Interviewer: The target is a GGDEF domain-containing protein from Actinomycetes bacterium.

Target sequence: MAANETNQNNEPPSAGRVALLSAPALRERLQEEINRAGRHGTPLSCLLVTVGNLEALARDHGEELSEQTLAYVGAALRPQLRGFDRVGRPSESELLILLPGADGPRGEIVARRALERLRTIKVEADGERRPLEISVGLATWRSELSDEDLLRQARVAARPTHSNALPSLAAASPPALGRPGPS

Starting binder: NEFLDELKEQFDEAAEKGNIKAMLIYLPFFRNELEELEEEGDEDAEKYKKIFEELYEKYQEFKKNQ

The predicted pose of the binder on its target:
């Protein structure tokens, strides 16, 4: 008998000082969510957010700016996420957002809102405000995919030149008529 | 607005420690969130606009004393 789901971390992450999941913790949580989705037949999606100019910001203005910019991006997205959505940092310039229970169409809605919100973000360097170079990639889990596969697919989708580079422009939801299948 | 309040808190902590670089990090973030509030027509936007001007002036004073 599965444990009762009364573990209620309904609180949003702390604003301003969002504690992003570390890469190992994120990997652990992603595996847990994959196992849960497979056991219950529920959907799972993730979004990868990349900040293309973050490495340059760190080099030119210090790692603190780079680190706080990524934390700020995570905090800015939090109001658009549910309490059981999770945000982690798989690398120095990426955020991965886990969306348990989200199928492709739902993931696309979240991805589009995320992109709209993040496009407005400016950082200030050398007295000039400039936009962040944001890309968002959506990947929806299917039963044959490992955690590594899912992350890889999200990374490919986040690339600006990929045909699925804009999650809002991603191909229509897979025609998953009740069957998990190879794609 | 809790997000703006926390950004101000982070700015003030940086100022208390004399960390001018950190003050500059949070100031644009505060401005971003203020601009969102203004675009939504939130009635608290005027309050936070005055706060932003105070933070900006404080940063300029710290920068001048470098």
């Amino acid at each position: 008998m599965a444990a009762n789901e009364t573990n209620q971390n309904n609180e949003p992450p702390s604003a301003g000082r969002v504690a992003l999941l570390s890469a190992p913790a994120l990997r652990e949580r992603l595996q847990e969510e994959i196992n849960r989705a497979g056991r219950h037949g529920t959907p799972l999606s993730c979004l990868l957010v990349t900040v293309g100019n973050l490495e340059a910001l760190a080099r030119d203005h210090g790692e603190e700016l780079s680190e706080q910019t990524l934390a700020y991006v995570g905090a800015a997205l939090r109001p658009q996420l549910r309490g059981f959505d999770r945000v982690g940092r798989p690398s120095e310039s990426e955020l991965l957002i886990l969306l348990p229970g989200a199928d492709g169409p739902r993931g696309e809605i979240v991805a589009r809102r995320a992109l709209e919100r993040l496009r407005t973000i400016k950082v200030e360097a050398d007295g000039e405000r400039r936009p962040l170079e944001i890309s968002v990639g959506l990947a929806t889990w299917r039963s044959e995919l490992s955690d590594e596969d899912l992350l890889r697919q999200a990374r490919v989708a986040a690339r600006p030149t990929h045909s699925n580079a804009l999650p809002s422009l991603a191909a229509a939801s897979p025609p998953a008529l009740g069957r998990p299948g190879p794609s | 607005n809790e997000f703006l309040d926390e950004l101000k808190e982070q700015f003030d902590e940086a100022a208390e420690k004399g960390n001018i670089k950190a003050m500059l990090i949070y100031l644009p973030f505060f401005r971003n969130e203020l601009e969102e509030l203004e675009e939504e027509g939130d009635e608290d936007a005027e309050k936070y606009k005055k706060i932003f001007e105070e933070l900006y002036e404080k940063y300029q004073e710290f920068k001048k004393n470098q």

Designer: All structures and binding effects here are computed, and none has been tested experimentally.

Interviewer: Binder F29 rests against target Q68, T69 and Y72. What does F29Q do?

Designer: The variant is predicted to bind more weakly. It docks differently, with Q29 touching target L20 and hydrogen bonding to its backbone. Glutamine probably cannot replace the ring's broad nonpolar surface against the target helix.

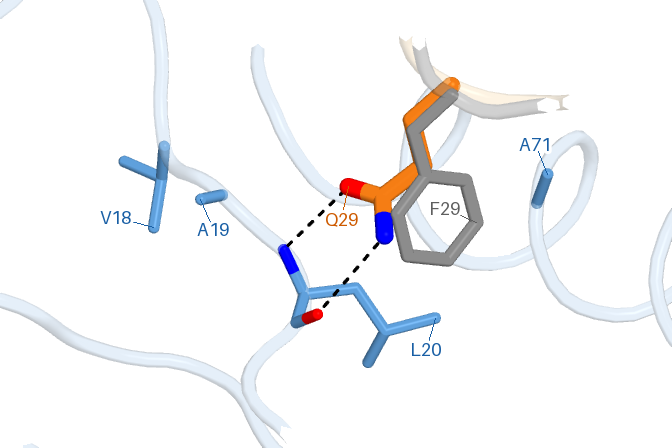
F29Q near target V18, A19, L20 and A71, with the old side chain gray, the new one orange and target residues blue. The close-ups each come from a single predicted structure, whose polar contacts are dashed; a bond that most other predictions lack is treated as absent in the text.

Interviewer: Binder N32 hydrogen bonds to target Y72, R129 and the K122 backbone, and touches I121 and K122. What about N32Y?

Designer: Predicted binding is far weaker, and no reliable binding arrangement emerges. A bulky ring likely fits poorly where a small amide serves several polar partners.

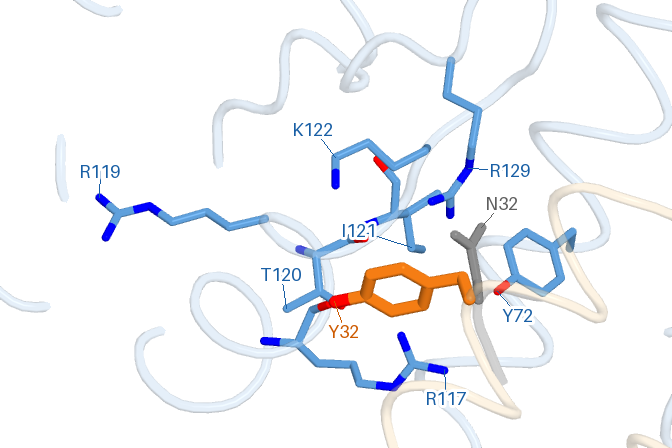
N32Y overlaid on the earlier pose, with target Y72, I121, K122 and R129.

Interviewer: F3, on the binder's first helix, sits against target Y72, A75 and A76. And with F3L?

Designer: This one is predicted to bind more tightly and becomes the working design. Leucine keeps the same partners, so the contacts leave the gain unexplained, though a smaller hydrophobic group may fit more comfortably.

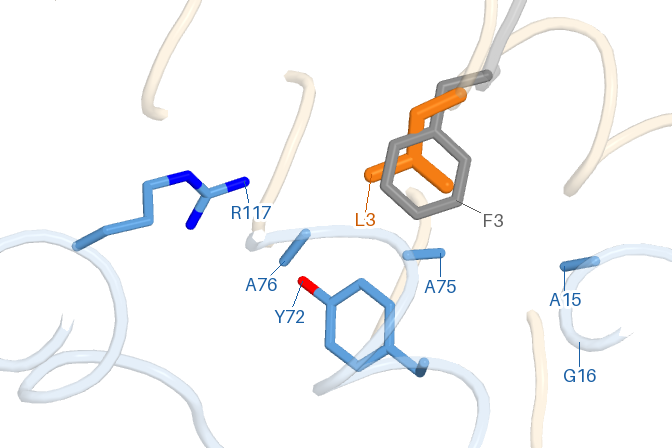
F3L beside target Y72, A75 and A76.

Interviewer: A22, on the binder's second helix, only grazes target E64. What comes of A22R?

Designer: Tighter binding is predicted, so R22 joins L3 in the working design. Arginine lies against E64 and forms a salt bridge, probably helping because it brings a complementary charge to a group alanine hardly reaches.

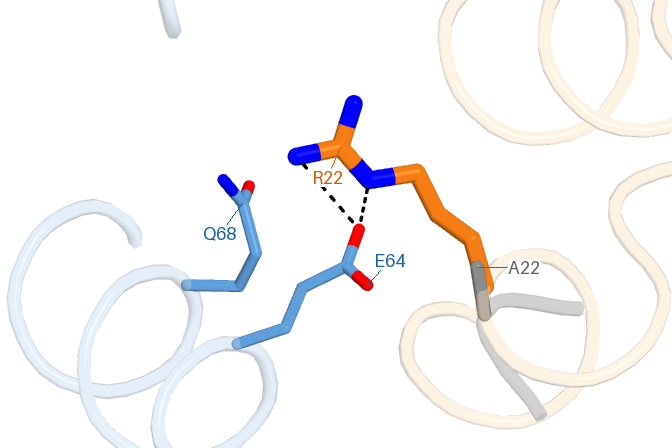
A22R with target E64 and Q68.

Interviewer: Binder E9 brushes target S14. Does E9D matter?

Designer: Predicted binding is about the same, and the substitution is not kept. The shorter aspartate has no consistent partner, suggesting that the original contact contributes little.

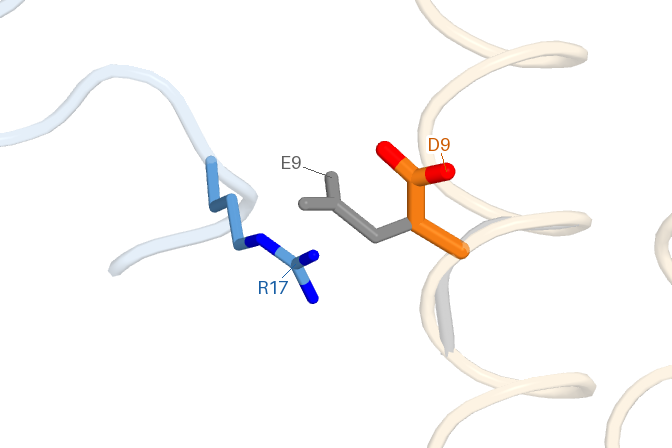
E9D near target R17.

Interviewer: Binder E35 forms a salt bridge with target R129. How does E35Y fare?

Designer: It is predicted to bind more weakly. Y35 finds no lasting contact, and the binder shifts. Binder L3, E13 and R31 lose their respective contacts with target Y72, R17 and R129. The E35 charge pair may help hold the binder in position.

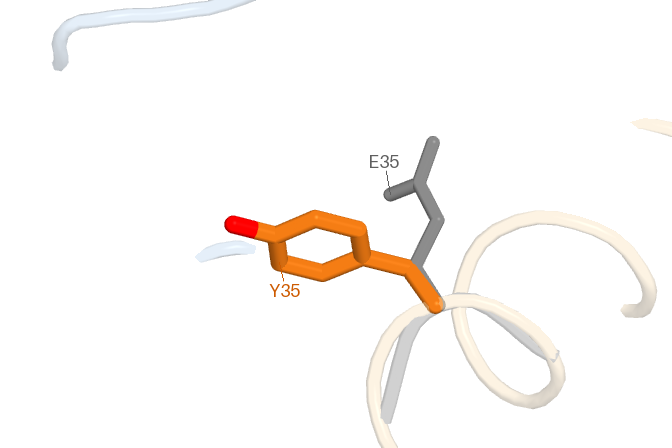
E35Y, with no target residue close enough to draw.

Interviewer: Binder K21 just reaches target H61. What happens with K21M?

Designer: The prediction is weaker binding. Methionine makes no regular contact, and the salt bridge from binder E13 to target R17 disappears. With lysine so marginally involved, the cause is unclear.

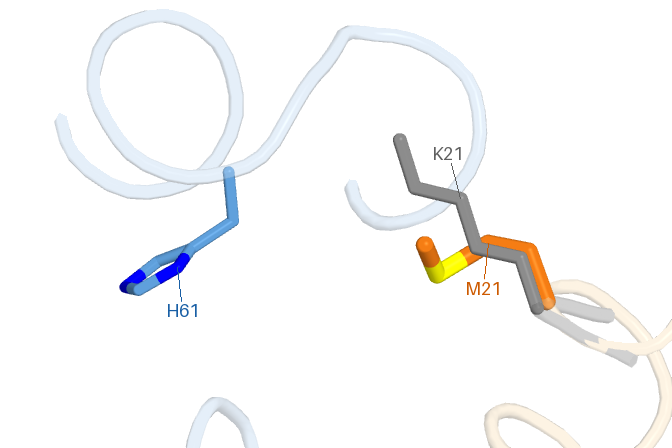
K21M near target H61.

Interviewer: Q10M/E35Y changes binder Q10, which skims target S14 and Q68, along with the partner of target R129. What follows?

Designer: The pair is predicted to bind more weakly than the working design. M10 skims Q68, while Y35 touches target L177 and hydrogen bonds to its backbone. Contacts from binder E13, R31 and N32 to target R17, R129 and Y72, respectively, are lost. Removing the E35 charge could be enough, given E35Y alone, so methionine's effect is uncertain.

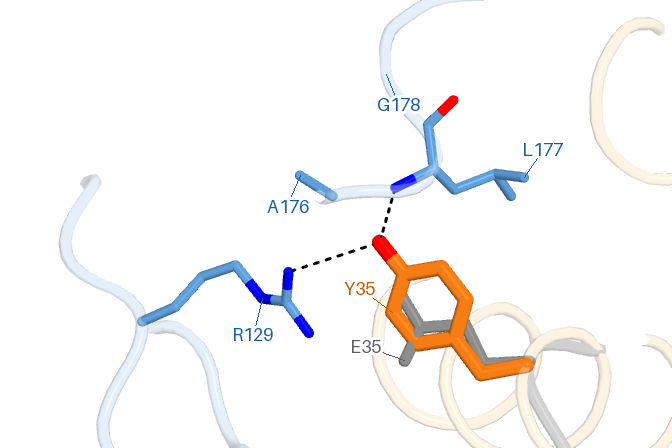
E35Y in the double variant, with target R129 and L177.

Interviewer: What about E13D, which shortens the binder's salt bridge partner for target R17?

Designer: Predicted binding hardly changes, and the working design keeps E13. Aspartate loses the bridge, which therefore seems dispensable and is unlikely to explain the earlier declines by itself.

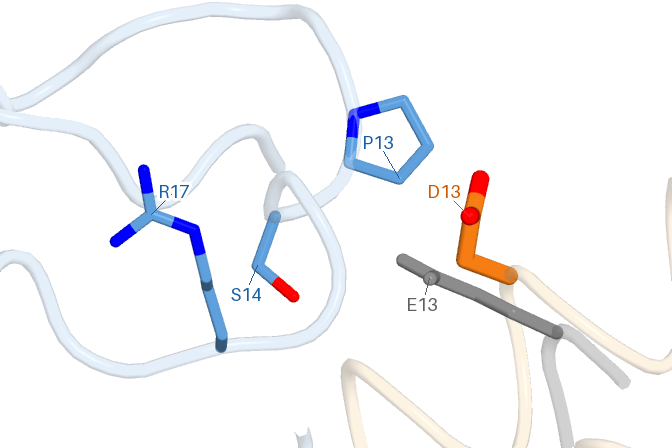
E13D with target P13, S14 and R17.

Interviewer: Binder Y26 touches and hydrogen bonds to target Q68, and binder E36 hydrogen bonds to target T120. What does Y26F/E36Y give?

Designer: A design predicted to bind more tightly, so both substitutions are carried forward. F26 still lies against Q68, and Y36 rests on target R117. Both old hydrogen bonds go, as do the E13 bridge and the bond from binder N32 to target Y72. Packing rings against long polar side chains may outweigh those losses, but neither substitution can be credited separately.

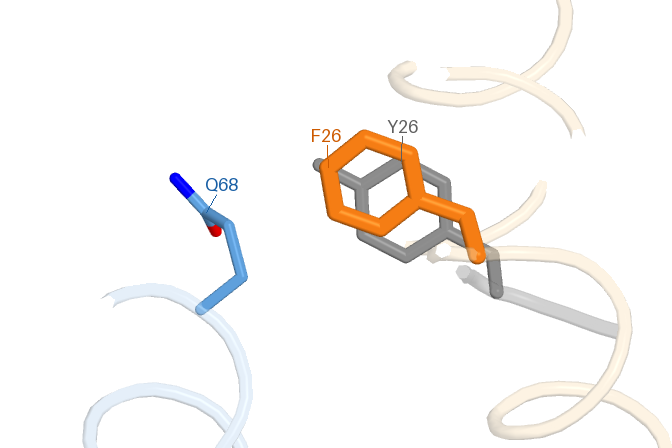
Y26F in the double variant, beside target Q68.

Interviewer: Binder P28 sits against E124 on a target strand. And P28V?

Designer: Binding is predicted to weaken. Valine touches target V123 instead, and binder I25 loses contact with target Q68. Proline's compact ring may help seat the second helix.

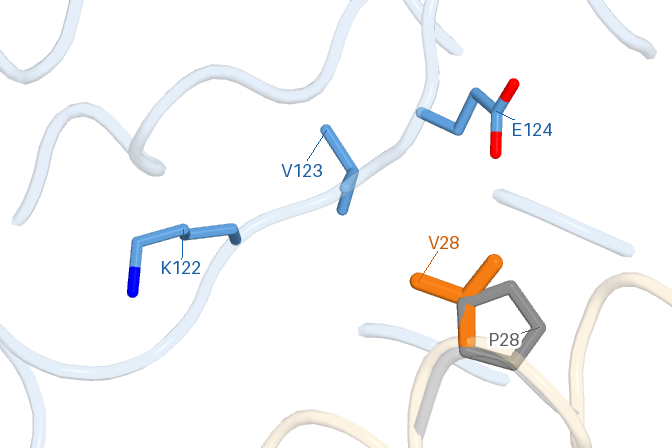
P28V with target K122, V123 and E124.

Interviewer: Binder L7 makes only glancing contact with target Y72. What is the effect of L7T?

Designer: This variant is predicted to bind more weakly. T7 has no stable target contact, and binder E33 stops packing against Y72, although binder Y36 gains contact with target T120. Leucine may support the surrounding packing better than a small, polar, branched residue does.

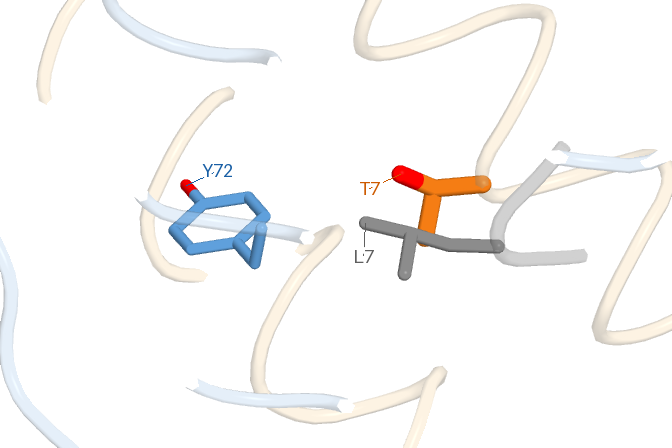
L7T near target Y72.

Interviewer: Binder L3 covers target Y72, A75 and A76, while binder Q10 now grazes target R17 and Q68. How about L3Y/Q10E?

Designer: Together they give weaker predicted binding. Y3 loses A76, and E10 only grazes R17. Binder F29 gains contact with target L65, and binder N32 touches and hydrogen bonds to Y72, evidently without compensating. A ring at position 3 may fit less well, as F3L suggests, but Q10E could also contribute.

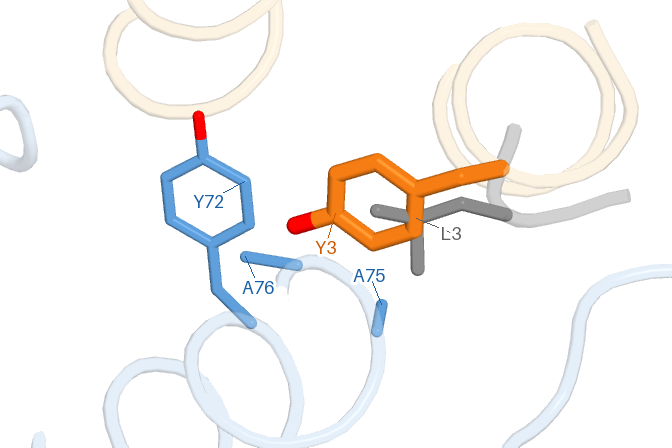
L3Y in the double variant, with target Y72, A75 and A76.

Interviewer: K58, on the binder's third helix, has no persistent target contact. What does K58I do?

Designer: It leaves predicted binding essentially unchanged and is not adopted. Binder N32 picks up contact with target Y72, but isoleucine stays out of the interface, which probably explains the lack of effect.

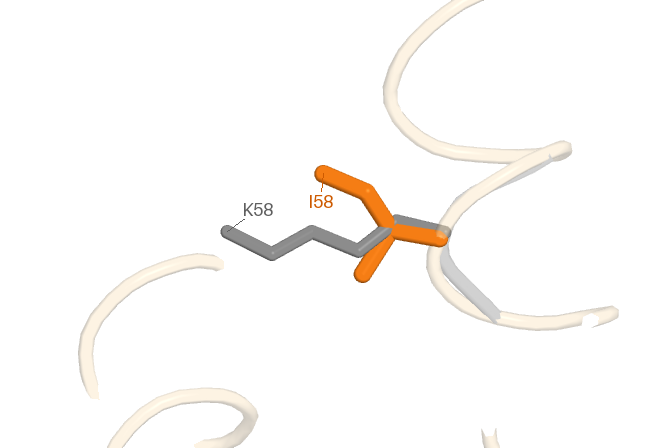
K58I, with no target residue close enough to draw.

Interviewer: L7T/Y59R changes the binder leucine near target Y72 and a third-helix tyrosine with no regular target partner. What results?

Designer: The model predicts weaker binding. Neither new residue holds a target contact, and binder E33 again loses its packing against Y72. This resembles L7T alone, so Y59R offers no evident rescue.

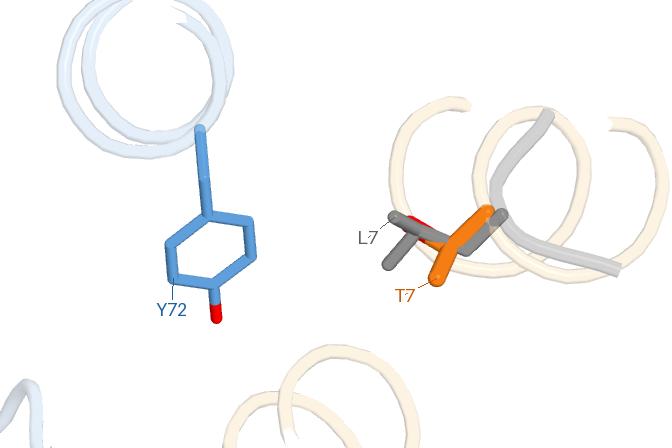
L7T in the double variant, near target Y72.

Interviewer: Binder I25 nestles against target E64, L65 and Q68, and binder Q10 is still at the fringe of target R17 and Q68. What about Q10W/I25R?

Designer: That combination is predicted to bind far more weakly. The binder shifts, with W10 against target A71, Y72 and A75, and R25 touching L65 and hydrogen bonding to the target H61 backbone. Binder L7 settles against Y72, but binder R22 no longer packs against E64. A charge replacing snug hydrophobic packing could be responsible, as could tryptophan's bulk.

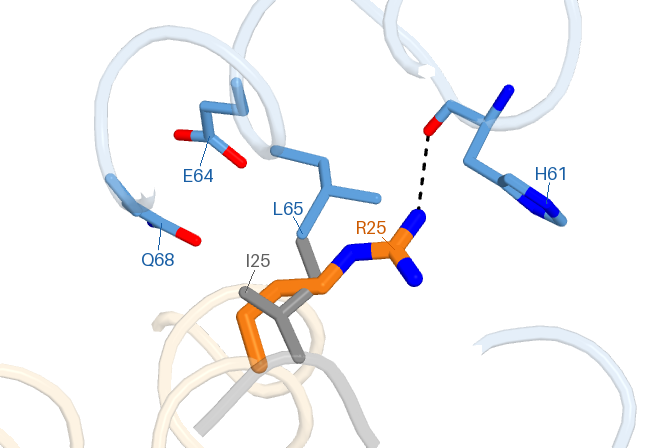
I25R in the double variant, with target H61, E64, L65 and Q68.

Interviewer: E16, on the binder's first helix, has no consistent target partner. And E16A?

Designer: Predicted binding stays about level, so E16 remains. Alanine has no partner either, as fits a position outside the interface.

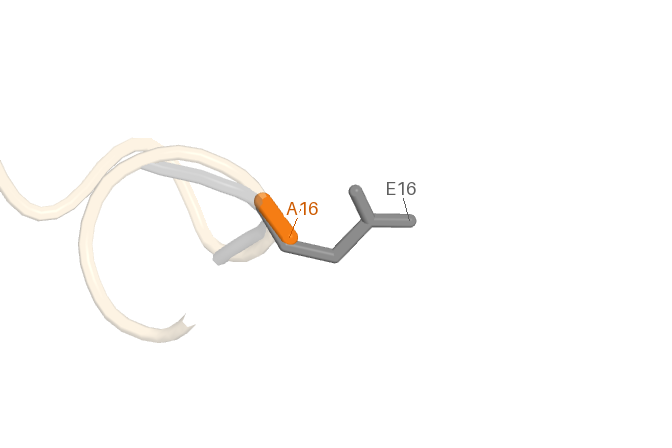
E16A, with no target residue close enough to draw.

Interviewer: Which design is best overall?

Designer: The one carrying F3L/A22R/Y26F/E36Y. It is predicted to bind far more tightly than the starting binder, with a confidently modeled interface.

Final sequence: NELLDELKEQFDEAAEKGNIKRMLIFLPFFRNELEYLEEEGDEDAEKYKKIFEELYEKYQEFKKNQ

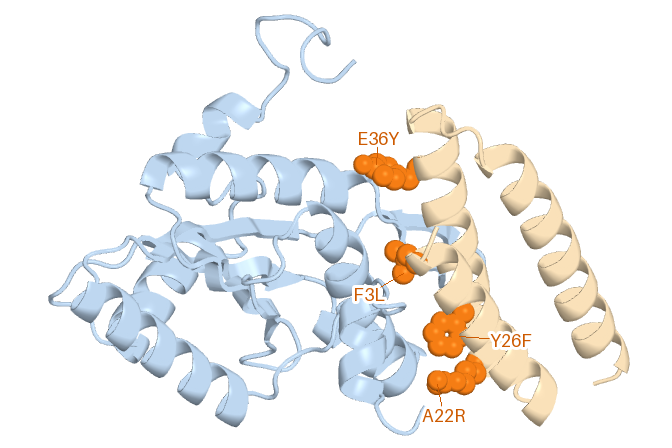
The final complex, with the target pale blue, the binder pale orange and substituted side chains as orange spheres.

Interviewer: What does this target want from a binder?

Designer: The predictions favor hydrophobic side chains along the target helix from E64 to A76, supplied by binder L3, I25, F26 and F29. Leucine does better than phenylalanine at position 3, while position 29 prefers its ring to glutamine.

Around that patch, they favor complementary charges, with binder R22 facing target E64 and binder E35 facing target R129. The best model also pairs binder E6, R31 and E33 with target R17, E124 and R117, respectively, though no variant isolates those bridges. Near the target strands, compact P28 and small, polar N32 suit the binder. Its Y36 lies on target R117, but is supported only together with F26.

The predictions argue against tyrosine at binder positions 32 or 35, the Q10W/I25R combination, and the substitutions L7T and K21M, even though L7 and K21 hardly reach the target. The changes tried at binder positions 9, 13, 16 and 58 make little predicted difference.